Researcher: The site on this phage protein from Nitrososphaerota mixes greasy side chains with amides and positive charges, across strands, loops and a stretch of helix. How does a nanobody cover the nonpolar parts without leaving polar groups short of partners?

The target sequence is: MVSTKLTNKQVTIDEKQVTLDDWVIERFREKLKKASVIANRLGKPIVLYRKTLEESECAGEEEVATLVNERYALVQVYTHGGFIPLSFQQQHVFSLNEFPTWMMKRSRELVLQCIEAMDD

The starting nanobody is: EVQLAESGGGLVEPGGSLRLSCAASGRISDIVVNGWGRQAPGKQRELVATILSGGGTQYVDSVKGRFTISRDNAKNTVYLQMNSLKPEDTAVYYCNALYVDEGGPQYDSWGQGTQVTVSS

Predicted structure:
Amino acid sequence: MVSTKLTNKQVTIDEKQVTLDDWVIERFREKLKKASVIANRLGKPIVLYRKTLEESECAGEEEVATLVNERYALVQVYTHGGFIPLSFQQQHVFSLNEFPTWMMKRSRELVLQCIEAMDD
Amino acid sequence: EVQLAESGGGLVEPGGSLRLSCAASGRISDIVVNGWGRQAPGKQRELVATILSGGGTQYVDSVKGRFTISRDNAKNTVYLQMNSLKPEDTAVYYCNALYVDEGGPQYDSWGQGTQVTVSS
């Protein structure tokens, strides 16, 4: 988190910010659904983001979110500098209805970055 | 609720090839990731190859260029083509599926395994 307008300090003062978050979530959902049609047609999943986890907490771990098809997004945490595609304990599947809300709770900034990138 | 059955294992000389098959049966709703893992004696099971429902594949470095994962959606069957086999590839190979029921939790299913032995 994110801007002062989004934080818990701002919840009671910034009722408009809470409404804006709902609007951003819905816009993100729309973009994800459109992108998923393209990914499915091409047979090529789309990487939504890569985030290096804090070095001081979990050195060498990377979180990757992928738009898999028209129905699902997949979040994976890769351990240690090799490409290890599946950790059975570090994968989570989200429906495209659920993923925007989950991602918004995780990072408003990443959601906004994904929205901007999908315009390209 | 999903049963996975592997076949195609055996004894092979170094440099040889094998093709593993994994047939899925039972109540399959939506598989998101198919994979192959292997477990050598005295070691933990590790994933070696995955294929996403959207078509993307991933491999660990030690098998890249030698192993190919593929899926026949009409037959609900996943394959692992293993070429240029080495003694260190000796292991029990397990088929894997990560799947969801719509609106429900995600599930992780493994087959019973098929032995691959590479020896001179």
């Amino acid at each position: 988190m994110v801007s002062t307008k989004l934080t818990n300090k701002q919840v009671t003062i910034d009722e408009k910010q809470v409404t804006l978050d709902d609007w951003v979530i819905e816009r993100f959902r729309e973009k994800l659904k459109k992108a998923s049609v393209i990914a499915n047609r091409l047979g090529k999943p789309i990487v939504l983001y890569r985030k290096t986890l804090e070095e001081s907490e979990c050195a060498g771990e990377e979180e990757v979110a992928t738009l898999v098809n028209e129905r699902y997004a997949l979040v994976q945490v890769y351990t240690h500098g090799g490409f290890i595609p599946l950790s059975f304990q570090q994968q989570h599947v989200f429906s495209l209805n659920e993923f925007p809300t989950w991602m918004m709770k995780r990072s408003r900034e990443l959601v906004l970055q994904c929205i901007e990138a999908m315009d390209d | 609720e999903v049963q996975l059955a592997e076949s195609g294992g055996g004894l092979v000389e170094p440099g040889g090839s094998l093709r593993l098959s994994c047939a899925a049966s039972g109540r399959i709703s939506d598989i998101v990731v198919n994979g192959w893992g292997r477990q050598a004696p005295g070691k933990q099971r590790e994933l070696v190859a995955t294929i996403l429902s959207g078509g993307g594949t991933q491999y660990v470095d030690s098998v890249k260029g030698r192993f190919t994962i593929s899926r026949d959606n009409a037959k609900n069957t996943v394959y692992l083509q293993m070429n240029s086999l080495k003694p260190e590839d000796t292991a029990v190979y397990y088929c894997n599926a990560l799947y969801v029921d719509e609106g429900g939790p995600q599930y992780d299913s493994w087959g019973q395994g098929t032995q691959v032995t590479v020896s001179s």

Modeller: Every structure and outcome here is a prediction, and none rests on a binding measurement. Numbering runs sequentially along each chain and follows no antibody scheme. Each round mutates the parent, meaning the best design so far.

Researcher: What do V100L, Q106P and D108E do together in CDR3?

Modeller: Predicted affinity is far lower, so the starting design remains the parent. There, binder Val100 rests against target Tyr72 and Val93, binder Gln106 hydrogen-bonds to the target backbone, and binder Asp108 grazes target Phe88. The mutant cannot be placed reliably. Proline cannot reproduce glutamine's hydrogen bonds, but any of these mutations could contribute.

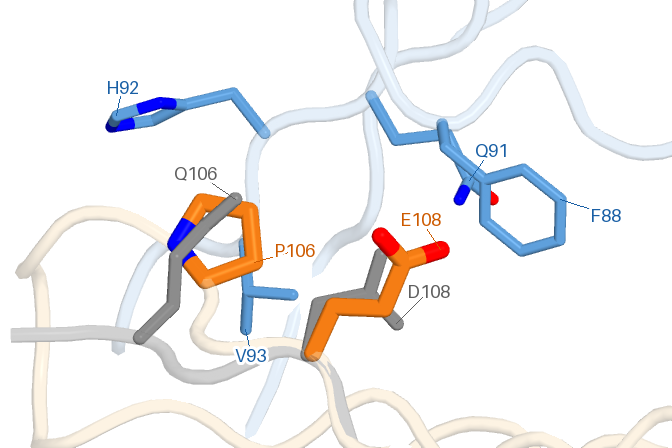
Q106P and D108E are overlaid on the parent's pose, with old side chains gray, new ones orange, and target Phe88, Gln91, His92 and Val93 blue. Only one of the repeated predictions is pictured each time, with dashes for its possible hydrogen bonds; the discussion ignores those that don't recur across predictions.

Researcher: What about D30G, in CDR1?

Modeller: It is much less likely to bind, by the model, and is dropped. Binder Asp30 forms a salt bridge with target Arg71, while the glycine version finds no convincing position. Losing the charge pair is a plausible cause, though glycine may also loosen the loop.

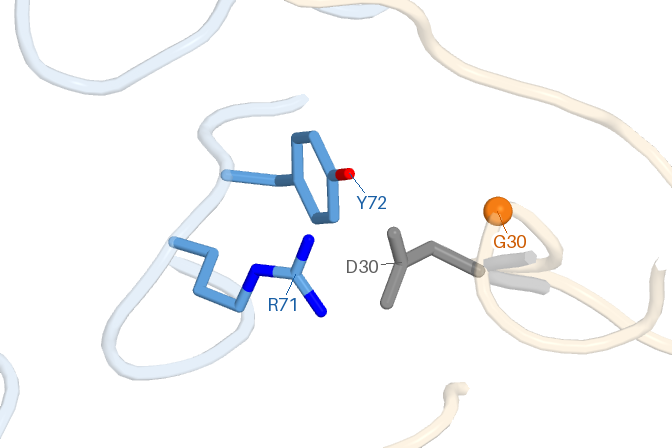
D30G is overlaid on the parent's pose beside target Arg71 and Tyr72.

Researcher: And Q106G on its own?

Modeller: That is a far poorer predicted binder. Binder Gln106 lies against target His92 and hydrogen-bonds to the backbone of target Gln91 and Val93. Without it, the binding mode becomes uncertain. An amide can both donate and accept hydrogen bonds, which probably suits the exposed backbone of this strand.

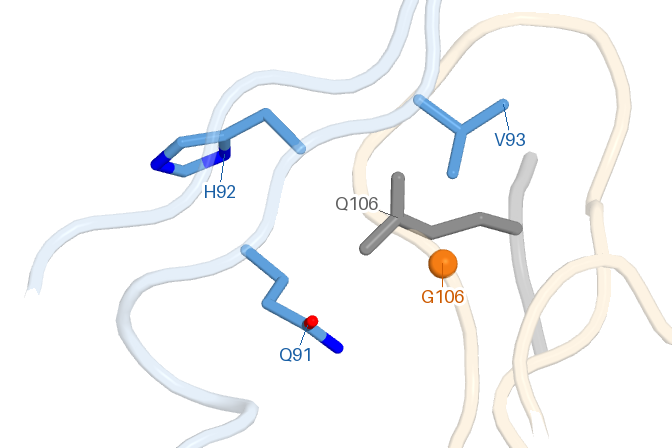
Q106G is shown with target Gln91, His92 and Val93.

Researcher: How does L98S, also in CDR3, fare?

Modeller: Predicted affinity falls steeply, and the parent stays. Binder Leu98 nestles against target Gln91 and Val93, but with serine no dependable complex emerges. A short hydroxyl side chain presumably cannot shield this patch from water as leucine does.

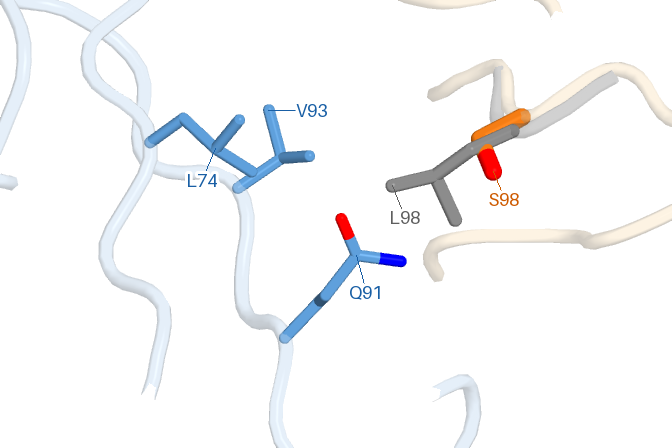
L98S is overlaid on the parent's pose near target Leu74, Gln91 and Val93.

Researcher: Suppose D30L comes with T50M and G55V in CDR2.

Modeller: The model makes that combination far less likely to bind. In the parent, binder Asp30 pairs with target Arg71, binder Thr50 meets target Leu86, and binder Gly55 brushes target Gly43 and Pro45. The mutant has no trustworthy placement. Leucine removes the same charge that D30G does, but added bulk in CDR2 could also matter.

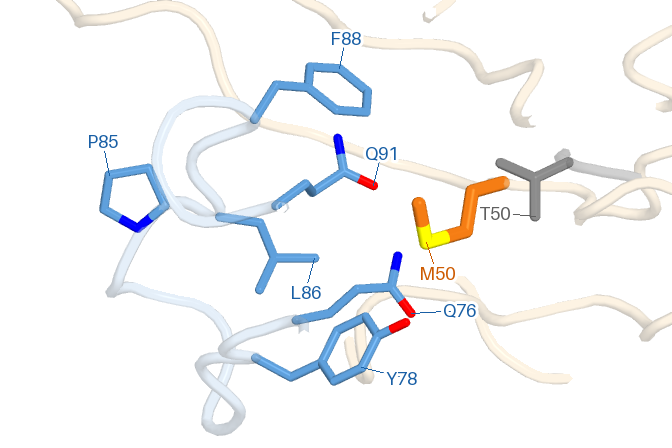
T50M is shown among target Gln76, Tyr78, Pro85, Leu86, Phe88 and Gln91.

Researcher: What happens with V32I and V33F in CDR1, plus L52W in CDR2?

Modeller: This is a far better predicted binder, and it becomes the parent. Binder Ile32 keeps valine's contacts with target Val68, Tyr72 and Val93, and binder Phe33 stays on target Leu74. Binder Trp52 covers target Pro45 and Val68, as leucine does, and also reaches Leu74. Larger hydrophobic side chains probably bury this face more fully, though the round does not separate their contributions.

The nanobody also shifts. Its Gly56 gains a backbone-to-backbone hydrogen bond with target Gly43, its Leu98 reaches target Leu74, and its Gln106 settles against target Val93. Meanwhile, binder Asn96 and Trp110 lose contact with target Phe88.

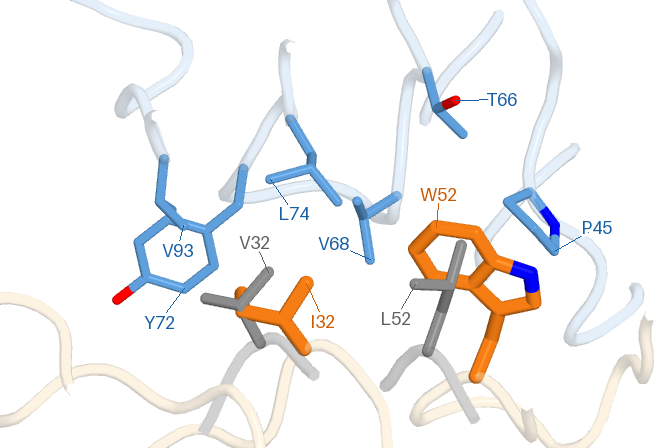
L52W and V32I are shown with target Pro45, Thr66, Val68, Tyr72, Leu74 and Val93.

Researcher: From that parent, what do S53R, G55Q and G56N do in CDR2?

Modeller: They lower predicted affinity greatly and are discarded. In this parent, binder Ser53 only skims target Val68 and Asn69, while binder Gly55 and Gly56 lie by target Gly43, with Gly56 supplying the backbone hydrogen bond. The mutant's position is unresolved. The glycines may permit a close approach or a turn that larger residues hinder, but the arginine could equally be responsible.

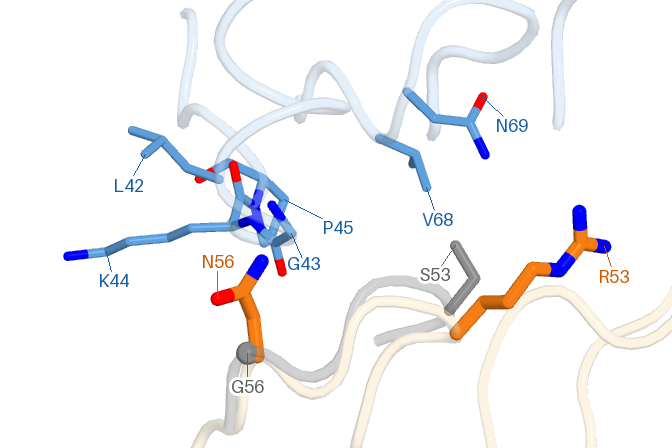
G56N and S53R are overlaid on the parent's pose near target Gly43, Pro45, Val68 and Asn69.

Researcher: How does W52Y compare?

Modeller: It is a poorer predicted binder, so tryptophan stays. Binder Tyr52 still meets target Pro45 and Val68 but loses Leu74. This suggests that tryptophan's broader double ring matters because it spans the patch from loop to strand.

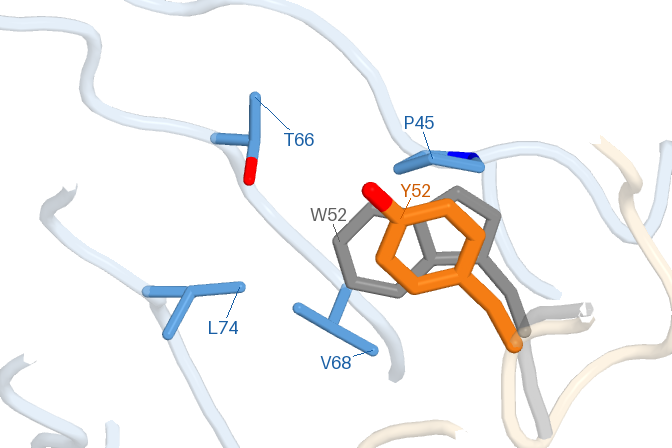
W52Y is shown with target Pro45, Thr66, Val68 and Leu74.

Researcher: What about G54L, in the same loop?

Modeller: Predicted affinity is higher, and the mutation is carried forward. Binder Gly54 has only a glancing contact with target Gly43, whereas leucine fits against target Ala39, Asn40, Gly43, Lys44 and Asn69, where the helix runs into a loop. Even polar residues offer carbon surfaces, and leucine probably covers those. Elsewhere, binder Ile32 gains target Leu74, while binder Leu98 loses target Gln91.

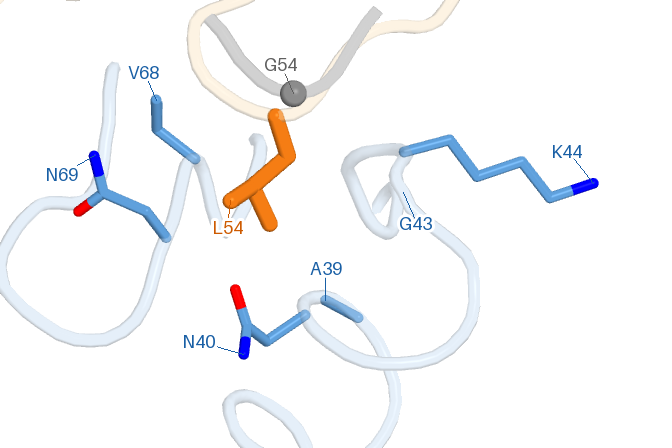
G54L is shown with target Ala39, Asn40, Gly43, Lys44, Val68 and Asn69.

Researcher: And L54E at that position?

Modeller: By the model, it is much less likely to bind. Binder Glu54 retains target Asn40 and Asn69 but gives up Ala39, Gly43 and Lys44, forming no salt bridge with that lysine. Binder Ile32 also loses target Leu74, although binder Leu98 regains target Gln91. Partly burying an unpaired carboxylate is probably costly.

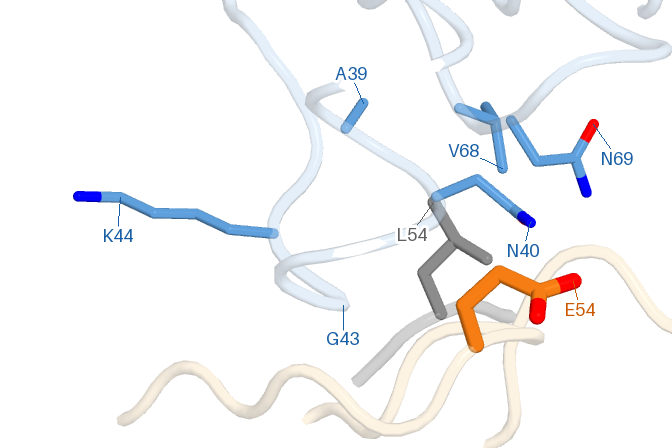
L54E appears beside target Ala39, Asn40, Gly43, Lys44 and Asn69.

Researcher: What does S53Y do next door?

Modeller: It lowers predicted affinity, so serine is kept. In the current parent, binder Ser53 hydrogen-bonds to target Asn69, while tyrosine merely leans against that residue. Its hydroxyl sits much farther from the backbone, likely too far to make the same bond.

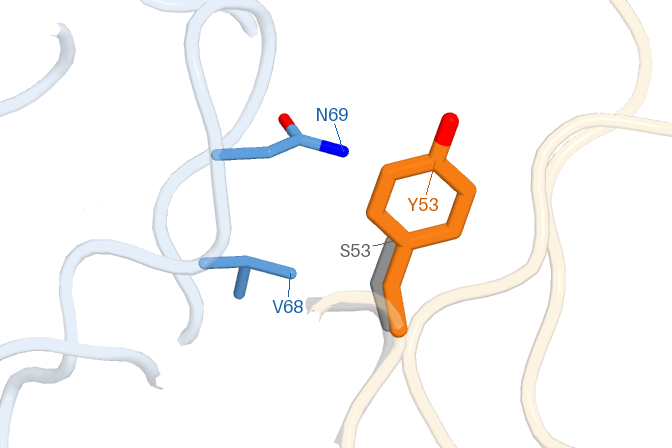
S53Y is shown with target Val68 and Asn69.

Researcher: Back in CDR1, what comes of F33G?

Modeller: The result is a far poorer predicted binder. Binder Phe33 lies against target Leu74 and Gln91, and the glycine version has no well-defined place on the target. Removing the side chain may leave a hollow in the interface, make the loop too flexible, or both.

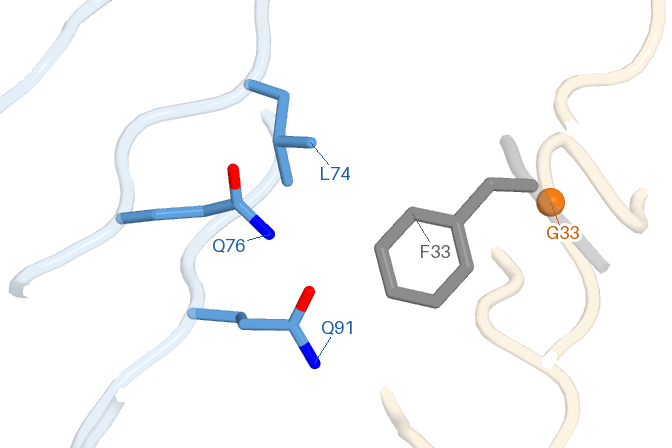
F33G is shown with target Leu74, Gln76 and Gln91.

Researcher: And Y59A, at the end of CDR2?

Modeller: Predicted affinity is about the same, and the parent is retained. Binder Tyr59 has no persistent target contact, and alanine just brushes target Phe83. Binder Leu47 loses its contact with target Phe88, apparently at little cost.

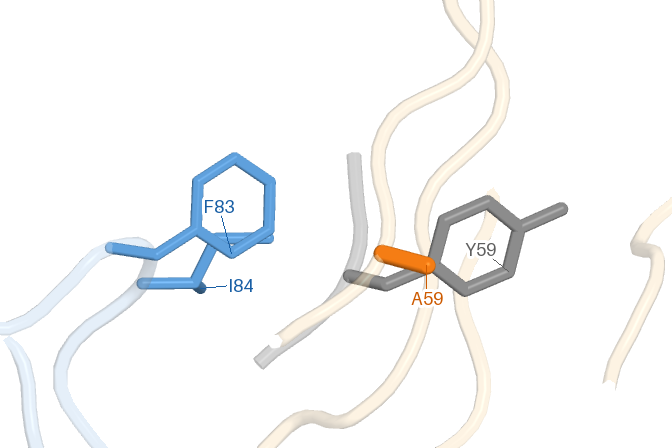
Y59A is shown near target Phe83 and Ile84.

Researcher: What about the neighbouring Q58A?

Modeller: It is about as likely to bind, by the model, and is not adopted. Binder Gln58 hydrogen-bonds to target Tyr78 and touches Pro85 in the starting design, but by this stage neither glutamine nor alanine engages the target consistently. There seems to be little left to lose.

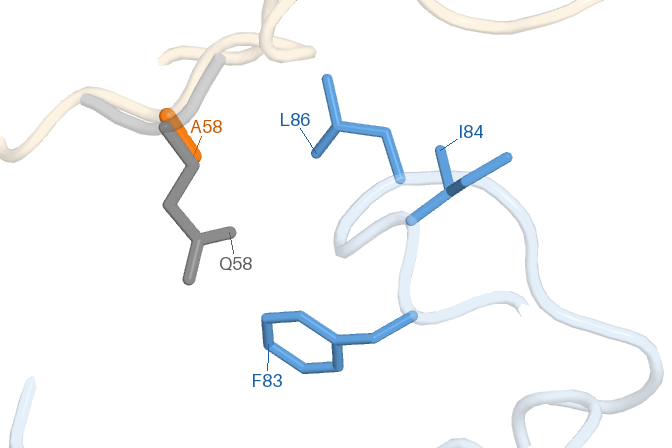
Q58A is shown near target Phe83, Ile84 and Leu86.

Researcher: How does Y59F turn out?

Modeller: It is a comparable predicted binder, so tyrosine stays. Neither ring at binder position 59 holds a lasting contact with the target, which suggests that the hydroxyl adds little to the interface.

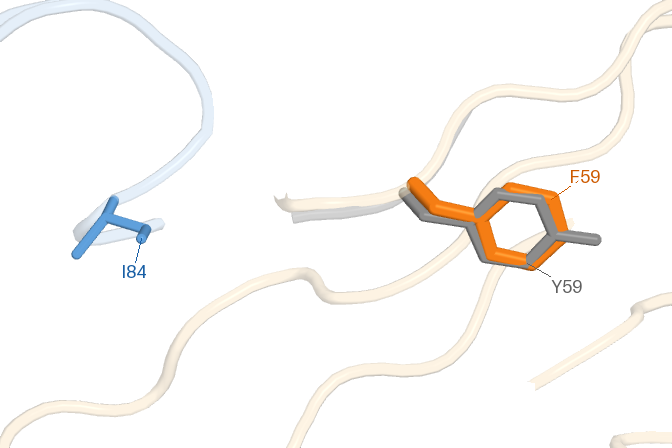
Y59F is shown near target Ile84.

Researcher: What happens with F33K?

Modeller: Predicted affinity is essentially unchanged, and the parent keeps phenylalanine. Binder Lys33 maintains the contact with target Leu74 while losing Gln91. Lysine's long hydrocarbon stem can probably stand in for the ring, with its charged tip left in water. Set beside glycine, this suggests that the position needs a side chain reaching target Leu74, aromatic or not.

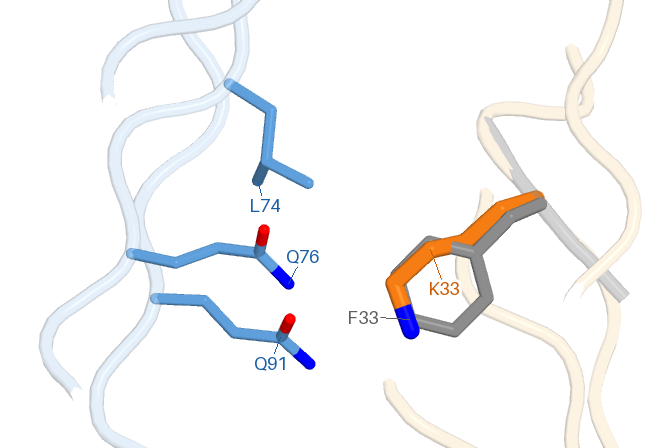
F33K appears with target Leu74, Gln76 and Gln91.

Researcher: And L54R, in CDR2?

Modeller: That makes a much poorer predicted binder, so leucine remains. Binder Arg54 hydrogen-bonds to target Asn40 and touches Gly43, but loses Ala39, Lys44 and Asn69. Binder Ile32 and Leu47 also part from target Leu74 and Phe88, respectively. Since both charges fare badly here, a snug nonpolar fit appears to be worth more than the added hydrogen bond.

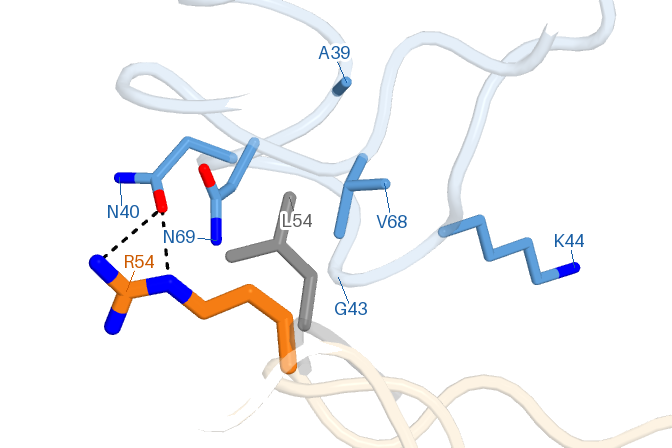
L54R is shown with target Ala39, Asn40, Gly43, Lys44 and Asn69.

Researcher: What does Y59L do?

Modeller: It leaves predicted affinity roughly level, and the parent stands. Like tyrosine, binder Leu59 makes no sustained contact with the target. Together with alanine and phenylalanine, it points to a position that the interface hardly depends on.

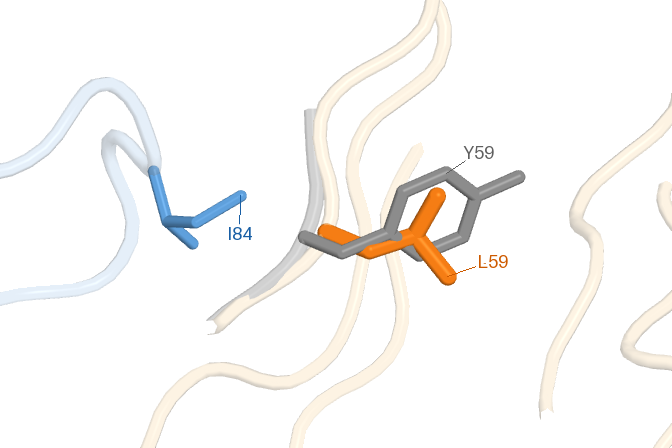
Y59L is shown near target Ile84.

Researcher: Which design is best overall?

Modeller: The one carrying V32I, V33F, L52W and G54L. It is a far better predicted binder than the start, with a confidently modelled interface.

Its sequence is: EVQLAESGGGLVEPGGSLRLSCAASGRISDIIFNGWGRQAPGKQRELVATIWSLGGTQYVDSVKGRFTISRDNAKNTVYLQMNSLKPEDTAVYYCNALYVDEGGPQYDSWGQGTQVTVSS

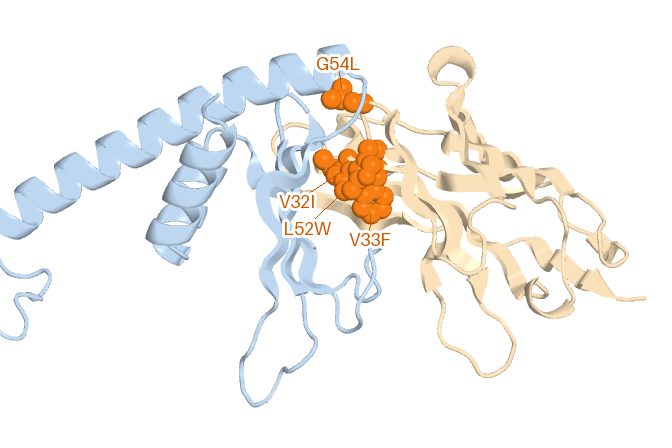
The whole final complex shows the target in pale blue and the binder in pale orange, with side chains that differ from the start as orange spheres.

Researcher: So what does this target want from a binder?

Modeller: The predictions favor broad hydrophobic cover over target Pro45, Val68, Tyr72, Leu74 and Val93, supplied by binder Ile32, Phe33, Trp52, Leu98 and Val100. On the binder, tryptophan outdoes tyrosine at 52, while either phenylalanine or lysine serves at 33. Leucine at 54 extends that cover to the end of the target's helix.

Around this core, they favor matched polar partners: binder Asp30 for target Arg71, the small binder Ser53 for target Asn69, and binder Gln106 for the backbone of target Gln91 and Val93. Keeping binder Gly55 and Gly56 beside target Gly43 looks prudent, though they change only in combination with other residues. Binder positions 58 and 59 tolerate the replacements tried.

The binder changes to avoid, by the model, are glycine at 30, 33 or 106, serine at 98, a bulky ring at 53, and a charge of either sign at 54.